The target is a bacterial DUF2255 family protein.

Target sequence: MAKWTAAELTRIAETEELQLAAAGRDGTLRMPVTIWVVRHGRDLYVRSVNGADSAWLRTARDSGHGRIRAGSIDQDVDFAAADHALDDEIDHEYATKYQRYAASIIAEITSAKARSTTLRLLPRQ

Starting nanobody, numbered sequentially along the chain: QGQLVESGGGLVQPGGSLRLSCADAGSRFSSYIHAWYRQAPGKERELVARIYTNGYTYYADFVKGRFTISRDNAKSTLYLQMNSLKPEDTAMYYCARRSPLGDSGAEYWGQGTRVTVSA

Folding the sequences together gives this model.
């Protein structure tokens, strides 16, 4: 599988929000959502604050692929389930990157509901 | 749900000051990112300033040092203090809000208040 380059990881990690469009099974991109993104190690992660009922999340899990835009990066991606052993580390990445937000907002994205939705983004080339 | 209502616009001479207000009747005022945008005739709407949920602020390069964004959570009101106004600041000014965590976060806009800076 393709890996993110260090430059890509840096650029995406510095971007406050990304546009994420999950693909349907027919290959058609659905409407993009604006979503937070964090880096941990060499990987990128996203979560849904709305939990398992999120439409974009269900679509992403069903097809396994989509497209992201983050600043100048515009890239097809695969979605993989995250290793939940990393939940605390990923929580820390959210709290660090988004520290300009109120603690109650950080609590939402680091909740058990949000943790359960964590997807790893993989570059599709 | 929730209406955004701007006020405080008007006619002012170059070098003058205005303070814009935006009443946000939404029930979760302190949980939103708020922003001021402006649109001059024939131009695209552009970001002026943004304030994040913990009070951190961002300003577009063209307004840095002259304008100050702030808010009063108790009054659910967003402000833009505009000093040293120039004719180039003439525009319709809009307040906006959005959820910071939006999986599909819609940005809501007010109807705007007009600022005219004339020599």
């Amino acid at each position: 599988m393709a890996k993110w380059t260090a430059a890509e990881l840096t650029r995406i990690a510095e971007t406050e929000e990304l546009q994420l469009a999950a693909a349907g099974r027919d290959g058609t991109l659905r409407m993009p959502v604006t979503i937070w993104v964090v880096r941990h190690g060499r990987d990128l992660y996203v979560r849904s604050v709305n939990g398992a009922d999120s439409a974009w999340l269900r679509t992403a899990r069903d097809s396994g692929h989509g497209r992201i835009r983050a600043g100048s990066i515009d890239q097809d991606v695969d979605f993989a389930a995250a290793d939940h052993a990393l939940d605390d580390e990923i929580d820390h990445e959210y709290a660090t990157k988004y520290q300009r937000y109120a603690a109650s907002i950080i609590a939402e994205i680091t909740s058990a509901k949000a943790r359960s939705t964590t997807l790893r983004l993989l570059p599709r080339q | 749900q929730g209406q955004l209502v701007e006020s405080g616009g008007g006619l002012v001479q170059p070098g003058g000051s205005l303070r814009l207000s935006c009443a946000d009747a939404g029930s979760r005022f302190s949980s939103y990112i708020h922003a001021w945008y402006r649109q001059a005739p024939g131009k695209e709407r552009e970001l002026v300033a943004r304030i994040y949920t913990n009070g951190y602020t961002y300003y577009a390069d063209f307004v840095k040092g002259r304008f100050t964004i702030s808010r009063d959570n108790a009054k659910s009101t967003l402000y833009l203090q505009m000093n040293s106004l120039k004719p180039e600041d003439t525009a319709m000014y809009y307040c906006a809000r959005r959820s910071p965590l939006g999986d599909s976060g819609a940005e809501y806009w007010g109807q705007g208040t007009r600022v005219t800076v004339s020599a």

Every structure and outcome here is computed, drawn from a model's assessment of the predicted interface, and none is measured.

## Candidate 1

Q: In the binder, Tyr52 hydrogen-bonds to target Glu16, Arg98 forms a salt bridge with target Glu17, Pro100 rests on target Tyr101 and Ile105, and Asp103 hydrogen-bonds to target Ser48, Asn50 and Trp56. Is the Y52E, R98N, P100W, D103I variant predicted to bind more strongly than our reference, the starting design?

A: No, it is predicted to be far weaker. No reliable pose emerges. Removing a positive charge and adding a negative one near two target glutamates may contribute.

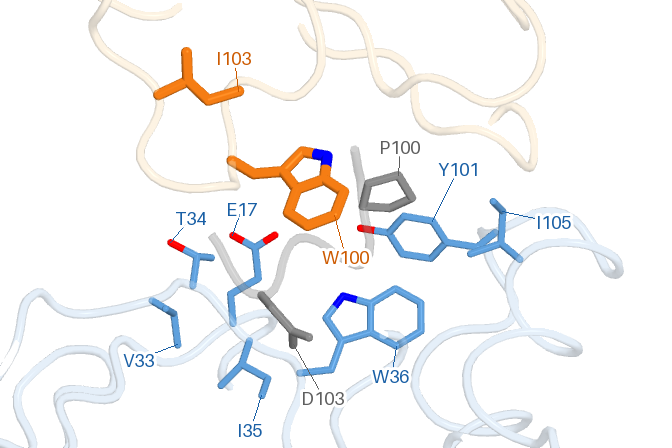
P100W and D103I are overlaid on the reference pose, with old side chains gray, new ones orange, and target residues including Trp36, Tyr101 and Ile105 blue. Each close-up shows one of several predicted models, with close polar atoms joined by dashes; the description keeps to bonds found in a majority of the models.

## Candidate 2

Q: Binder Asn54, in CDR2 with Tyr52, hydrogen-bonds to the target backbone at Gln99 and Arg100, while Asp103 makes its polar contacts from CDR3. Which way does predicted affinity move with Y52E, N54V and D103I?

A: Steeply downward. The binder cannot be placed with confidence. Valine and isoleucine side chains form no hydrogen bonds, so both loops probably lose attachment points.

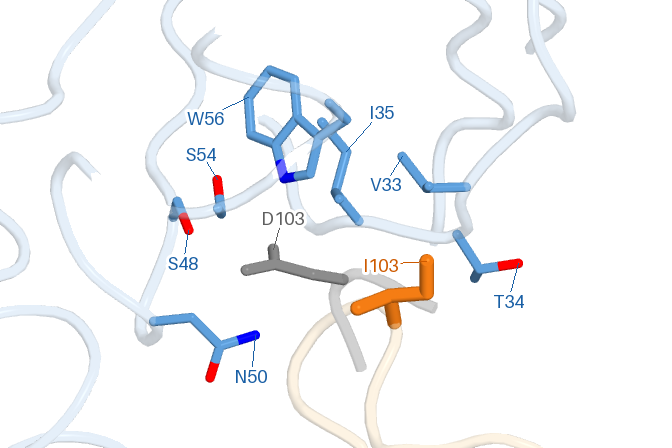
D103I is shown with target Ser48, Asn50 and Trp56.

## Candidate 3

Q: In the binder's CDR1, Arg28 grazes target Glu108 and Ile33 lies against target Tyr101. In CDR2, Asn54 and Tyr56 meet target Arg100. What is your call on R28T, I33T, N54S and Y56N: keep, cut or indifferent?

A: Cut; predicted binding worsens greatly. The pose is uncertain, but these smaller side chains may cover target Arg100 and Tyr101 less well.

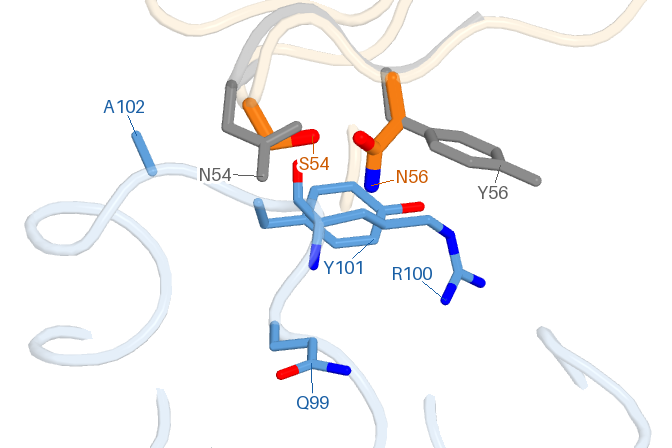
N54S and Y56N are overlaid on the reference pose beside target Gln99, Arg100 and Tyr101.

## Candidate 4

Q: Binder Arg28 skims target Glu108, binder Ile33 and Asn54 contact target Tyr101, and binder Asp103 bonds to target Ser48, Asn50 and Trp56. Do R28F, I33T, N54S and D103E make a stronger binder than the reference?

A: No, a weaker one by prediction, though the drop is smaller than for candidate 3. Retaining binder Tyr56 or lengthening the acid at 103 might soften the loss, but there is no dependable pose to consult.

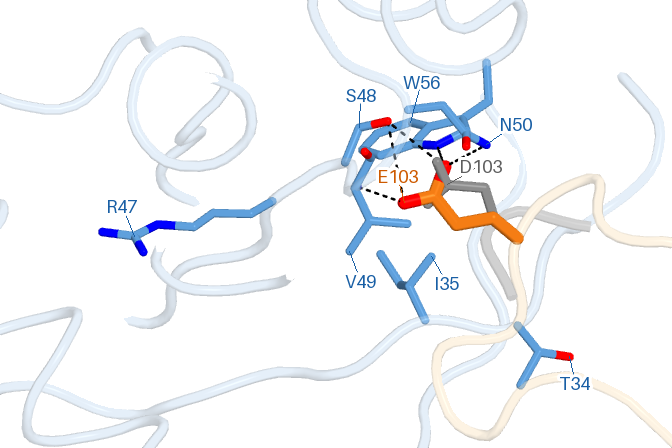
D103E is shown among target Ile35, Ser48, Asn50 and Trp56.

## Candidate 5

Q: Binder Asn54 and Tyr56 engage target Arg100. Binder Gly102, next to the hydrogen-bonding Asp103, brushes target Thr34 and Ile35. Where does affinity go with N54E, Y56T, G102S and D103V?

A: Sharply down in the prediction, with no settled pose. Valine cannot reproduce aspartate's hydrogen bonds, which is one of several possible causes.

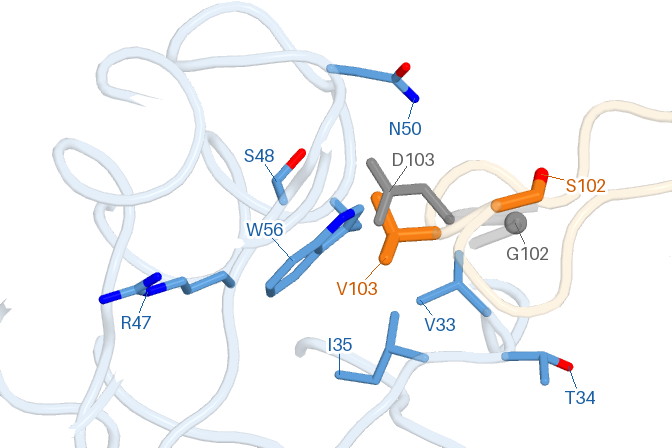
D103V and G102S appear near target Thr34, Ile35, Ser48 and Trp56.

## Candidate 6

Q: Binder Thr53 lies against target Tyr101 and Ile105 and, like binder Asn54, hydrogen-bonds to the target backbone. Binder Gly102 skims target Thr34. Would you keep T53I, N54W and G102Y, cut them, or be indifferent?

A: Cut them; modelled binding is much worse. The binder's position is unresolved. All three mutations add bulk close to the target, so crowding is plausible.

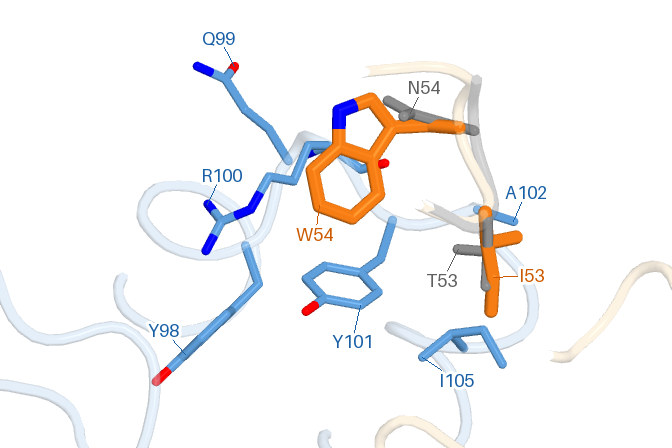
N54W and T53I are superimposed on the reference pose near target Arg100, Tyr101 and Ala102.

## Candidate 7

Q: Binder Ile33 leans on target Tyr101, binder Ser99 has no lasting contact, and binder Asp103 bonds to target Ser48, Asn50 and Trp56. Is the I33N, S99H, D103E variant stronger than the reference?

A: Yes, it is predicted to be stronger, and it becomes the reference. Binder Asn33 hydrogen-bonds to target Tyr101, and binder His99 just reaches target Ile105. Binder Glu103 preserves the aspartate's hydrogen bonds, adds packing against target Ile35 and Trp56, and bonds backbone to backbone with target Thr34. Its extra methylene may let the loop settle better while the carboxylate keeps its partners, although no single mutation can take the credit.

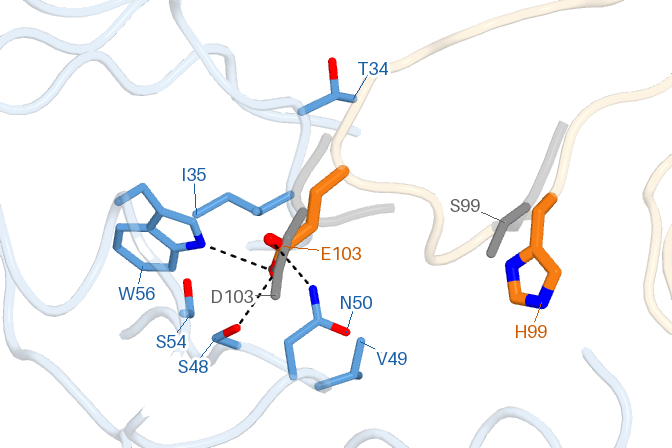
D103E and S99H are shown with target Thr34, Ile35, Ser48, Asn50 and Trp56.

## Candidate 8

Q: Binder Asn33 now bonds to target Tyr101, binder Asn54 and Tyr56 hold target Arg100, and binder Glu103 fills the polar site around target Trp56. Which direction does affinity take with N33S, N54D, Y56N and E103D?

A: Far downward, as computed, and no convincing pose remains. Two of the newly adopted residues are lost, and an aspartate at binder position 54 may be repelled by target Glu16.

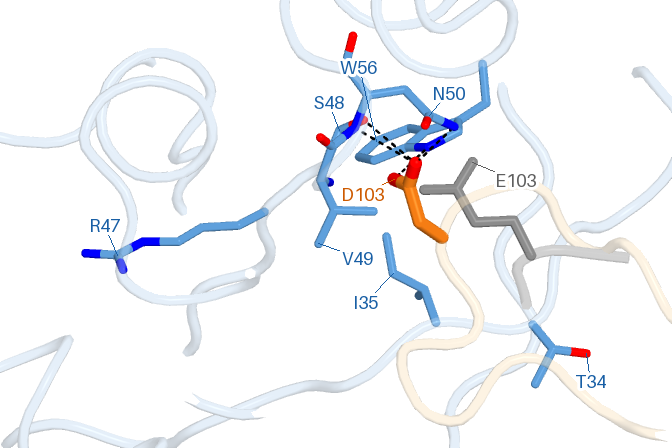
E103D is shown beside target Ser48, Asn50 and Trp56.

## Candidate 9

Q: Binder Ser31 and Gly102 lightly touch target Ile105 and Thr34, respectively. Binder Tyr52 and Thr53 both rest on target Tyr101, and the threonine bonds to the backbone of target Ala102. Keep, cut or indifferent on S31L, Y52A, T53I and G102E?

A: Cut; expected binding falls a long way. With the pose in doubt, the loss of an aromatic ring and of threonine's hydroxyl is only a tentative explanation.

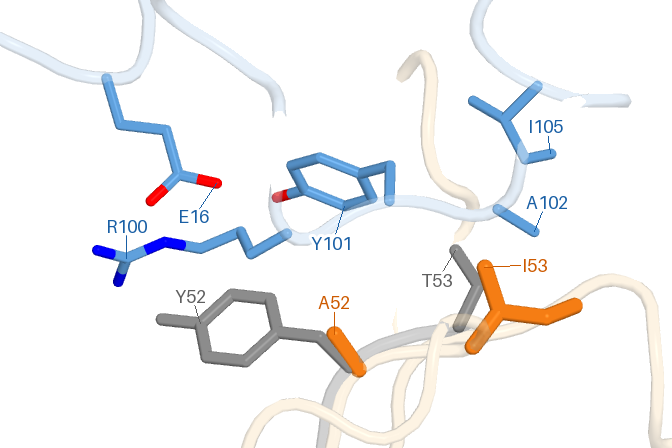
T53I and Y52A are overlaid on the reference pose by target Arg100, Tyr101 and Ala102.

## Candidate 10

Q: Binder Leu101 nestles among target Trp36, Val49, Ile105, Glu108 and Ile109. In the same loop, Arg98 pairs with target Glu17 and Glu103 occupies the polar site. Do R98L, L101I and E103D strengthen binding?

A: No, predicted binding is far weaker. There is no trustworthy pose, but leucine cannot form the salt bridge, and the changes in branching and reach may also spoil CDR3's fit.

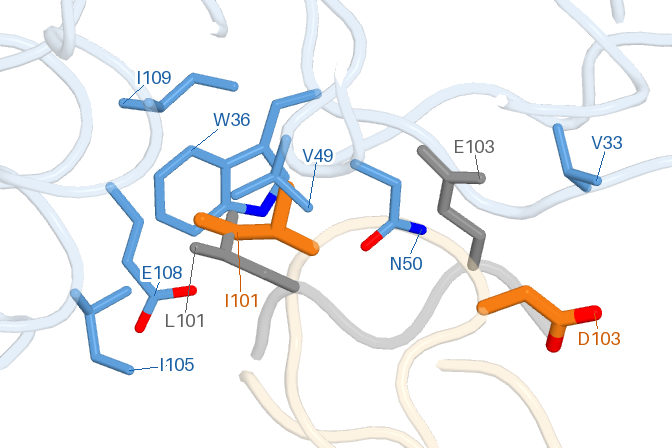
E103D and L101I appear with target Trp36, Val49, Asn50 and Ile105.

## Candidate 11

Q: Binder Tyr52 lies on target Arg100 and Tyr101, binder Arg98 pairs with target Glu17, and binder Gly105 grazes target Thr34. Which way do Y52F, R98G and G105E move affinity?

A: Strongly downward in the model, which cannot place the binder reliably. Glycine removes the salt bridge and may loosen CDR3, so we cannot judge the milder Y52F by itself.

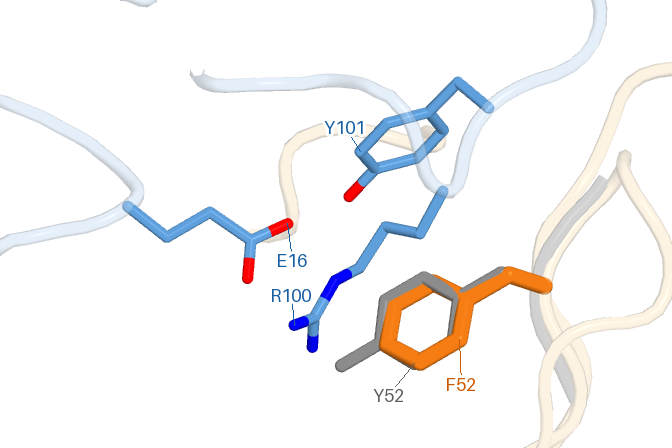
Y52F is superimposed on the reference pose beside target Glu16, Arg100 and Tyr101.

## Candidate 12

Q: Binder Tyr56 contacts target Arg100, while CDR3's Arg98, Leu101 and Glu103 engage target Glu17, the hydrophobic patch and the polar site, respectively. What is the call on Y56M, R98K, L101F and E103M?

A: Cut; predicted binding deteriorates badly, and the pose is unclear. Methionine has roughly glutamate's length without its carboxylate, and phenylalanine may be too broad for leucine's place.

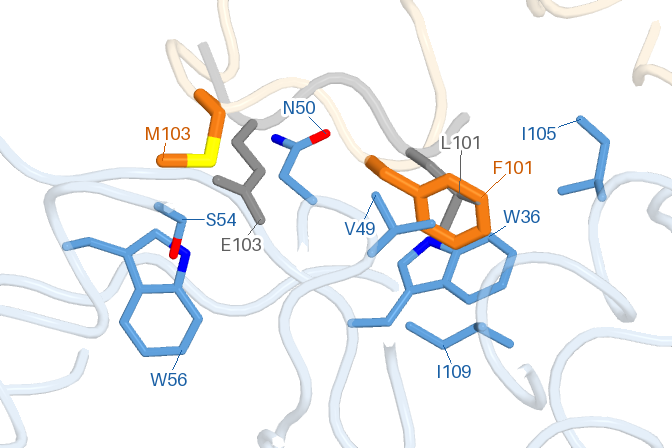
E103M and L101F are shown among target Trp36, Val49, Asn50 and Trp56.

## Candidate 13

Q: Binder Tyr52 and Tyr56 both lean on target Arg100, and binder Leu101 sits in the patch around target Trp36. Does the Y52N, Y56T, L101M variant bind more strongly than the reference?

A: No, far more weakly, according to the prediction. Losing both rings probably removes packing surface, though the pose is too uncertain to confirm it.

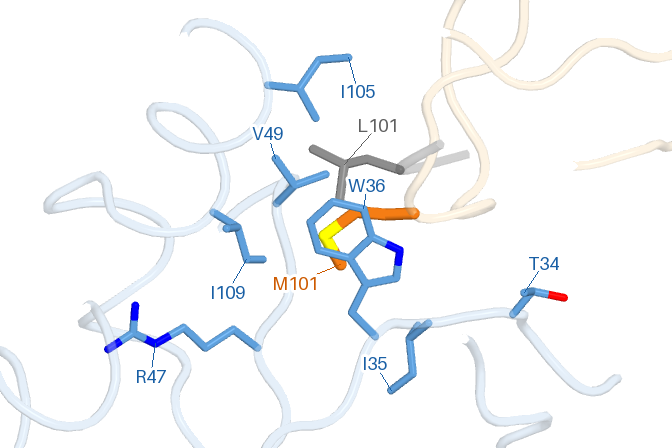
L101M is shown with target Trp36, Val49, Ile105 and Ile109.

## Candidate 14

Q: Binder Ser31 only skims target Ile105. Binder Thr53 and Asn54 bond to the target backbone and rest on target Tyr101, and binder Tyr56 lies against target Arg100. Where does affinity go with S31L, T53S, N54S and Y56S?

A: Upward in the prediction, making this the new reference. Binder Leu31 packs against target Ile105, binder Ser53 and Ser54 stay on target Tyr101, and binder Ser54 and Ser56 hydrogen-bond to target Glu16. Binder Tyr52 leaves target Arg100 and Tyr101 for Glu16 and Glu17, hydrogen-bonding to the latter, while binder Asn33 loses its hydrogen bond.

Small hydroxyl side chains seem to let CDR2 engage the acidic pair. S31L and N54S also appeared in losing candidates, so their value may depend on their neighbours.

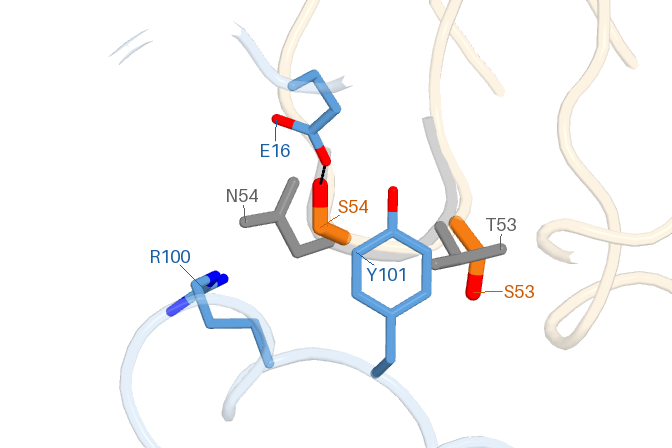
N54S and T53S appear by target Glu16, Arg100 and Tyr101, with the previous binder overlaid on the new pose.

## Candidate 15

Q: Binder Leu31 covers target Ile105, binder Asn33 faintly contacts target Glu17 and Tyr101, and binder Ala106 has no regular partner. Keep, cut or indifferent on L31D, N33T and A106K?

A: Cut; computed binding is much poorer. Binder Asp31 merely brushes target Ala102, and neither Thr33 nor Lys106 holds the target. Binder Tyr52 loses its bond to target Glu17, although binder Glu103 gains one to target Ser54. Replacing hydrophobic contact with a charge is a likely cost.

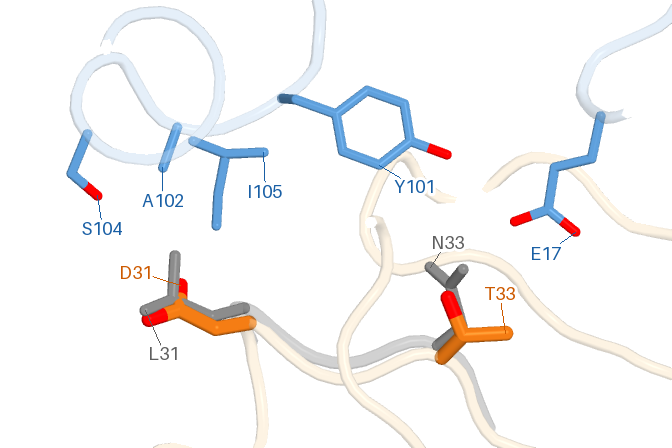
L31D and N33T are shown near target Tyr101, Ala102 and Ile105.

## Candidate 16

Q: Binder Ser56 bonds to target Glu16. Binder Asn33 grazes target Glu17 and Tyr101, as binder His99 does target Ile105 and Glu108. Is the N33T, S56Y, H99S variant a stronger binder?

A: No, it is predicted to be much weaker. Binder Thr33 and Ser99 make little or no contact. Binder Tyr56 and Tyr52 return to target Arg100, and the bonds from these positions to target Glu16 and Glu17 disappear. A new salt bridge from binder Arg28 to target Glu108 does not compensate, suggesting that the acidic pair is the better partner for CDR2.

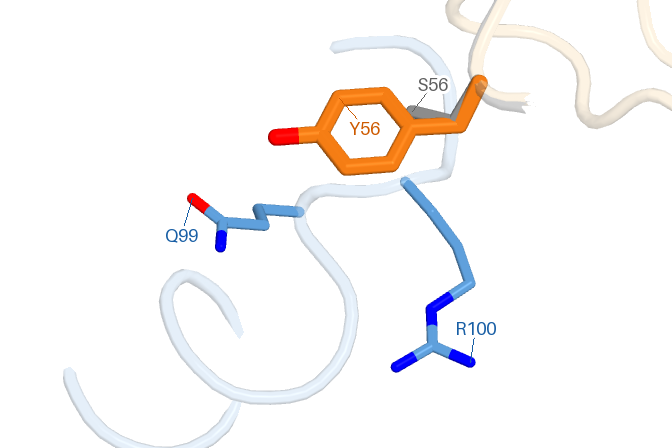
S56Y appears beside target Gln99 and Arg100, with the reference overlaid on the new pose.

## Candidate 17

Q: Binder Ser54 bonds to target Glu16, binder Pro100 rests on target Tyr101 and Ile105, and binder Ser104 skims target Thr34. Which direction does affinity move with S54L, P100A and S104K?

A: Downward, by a large predicted margin. Binder Leu54 packs against target Glu16, Tyr98 and Tyr101, and binder Lys104 gains a salt bridge to target Glu108. However, the binder loses hydrogen bonds from position 54 to target Glu16 and from Glu103 to target Asn50. Binder Ala100 no longer covers target Ile105, and binder Leu101 leaves target Ile109. The added contacts may come at the expense of CDR3's fit.

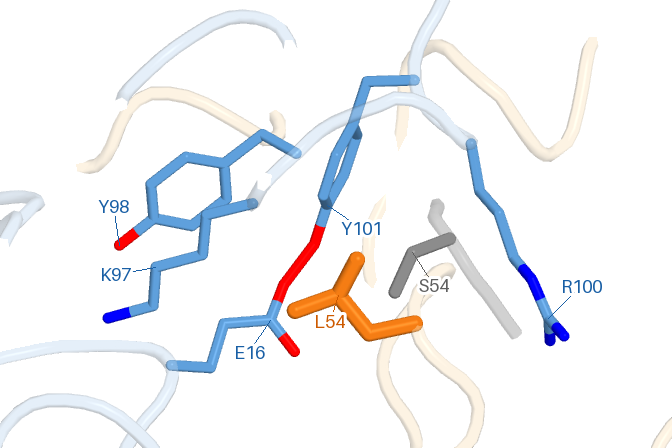
S54L is shown with target Glu16, Tyr98, Arg100 and Tyr101.

## Candidate 18

Q: Binder Asn33 lightly touches target Glu17 and Tyr101, binder Ser54 and Ser56 bond to target Glu16, and binder Glu103 holds the polar site. What is your call on N33W, S54K, S56H and E103M?

A: Cut; predicted binding worsens severely, with no credible pose. Larger residues may crowd CDR1 and CDR2, and methionine cannot replace the carboxylate's hydrogen bonds.

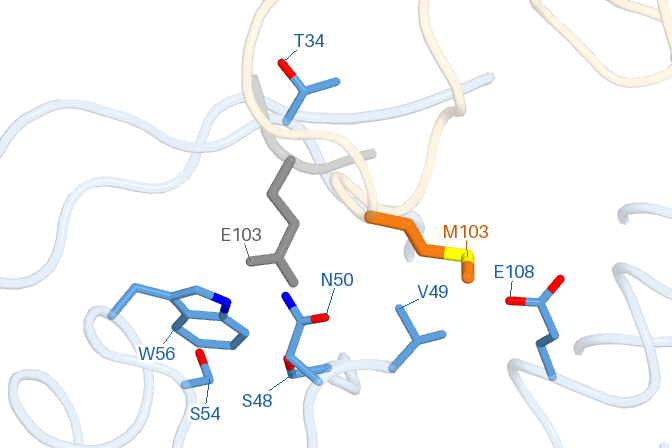
E103M is overlaid on the reference pose near target Ser48, Asn50 and Trp56.

## What the predictions favor

The best design is candidate 14, which carries S31L, I33N, T53S, N54S, Y56S, S99H and D103E. It is predicted to bind far better than the start, with moderate confidence in the modelled interface.

Final sequence: QGQLVESGGGLVQPGGSLRLSCADAGSRFSLYNHAWYRQAPGKERELVARIYSSGSTYYADFVKGRFTISRDNAKSTLYLQMNSLKPEDTAMYYCARRHPLGESGAEYWGQGTRVTVSA

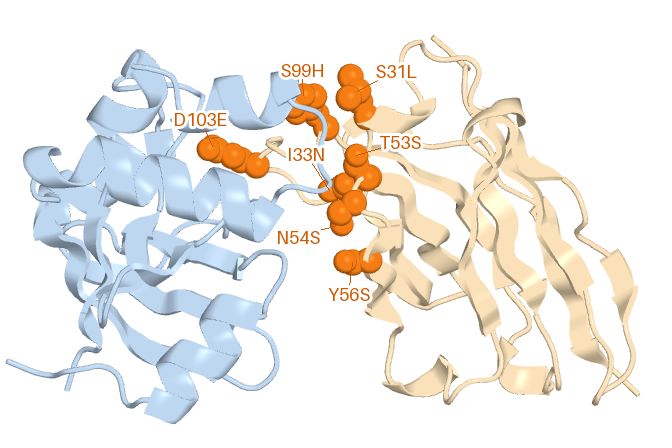
The final complex has the target in pale blue, the binder in pale orange and the side chains changed from the start as orange spheres.

In the binder's CDR3, the predictions favor arginine at 98 to pair with target Glu17, proline at 100 against target Tyr101 and Ile105, and leucine at 101 in the hydrophobic patch around target Trp36. At 103 they favor glutamate, whose carboxylate reaches target Ser48, Asn50 and Trp56.

In CDR2, they favor tyrosine at 52 with serines at 53, 54 and 56, a combination that offers hydroxyls to target Glu16 and Glu17 while staying against target Tyr101. In CDR1, leucine at 31 adds hydrophobic contact with target Ile105.

They disfavor designs that replace binder Arg98, put a hydrophobic residue at 103 or a charge at 31, or bring acids or extra bulk into CDR2. A new salt bridge elsewhere did not rescue designs that lost established contacts. Because every candidate combined several mutations, these preferences are better supported as combinations than as rules for single residues.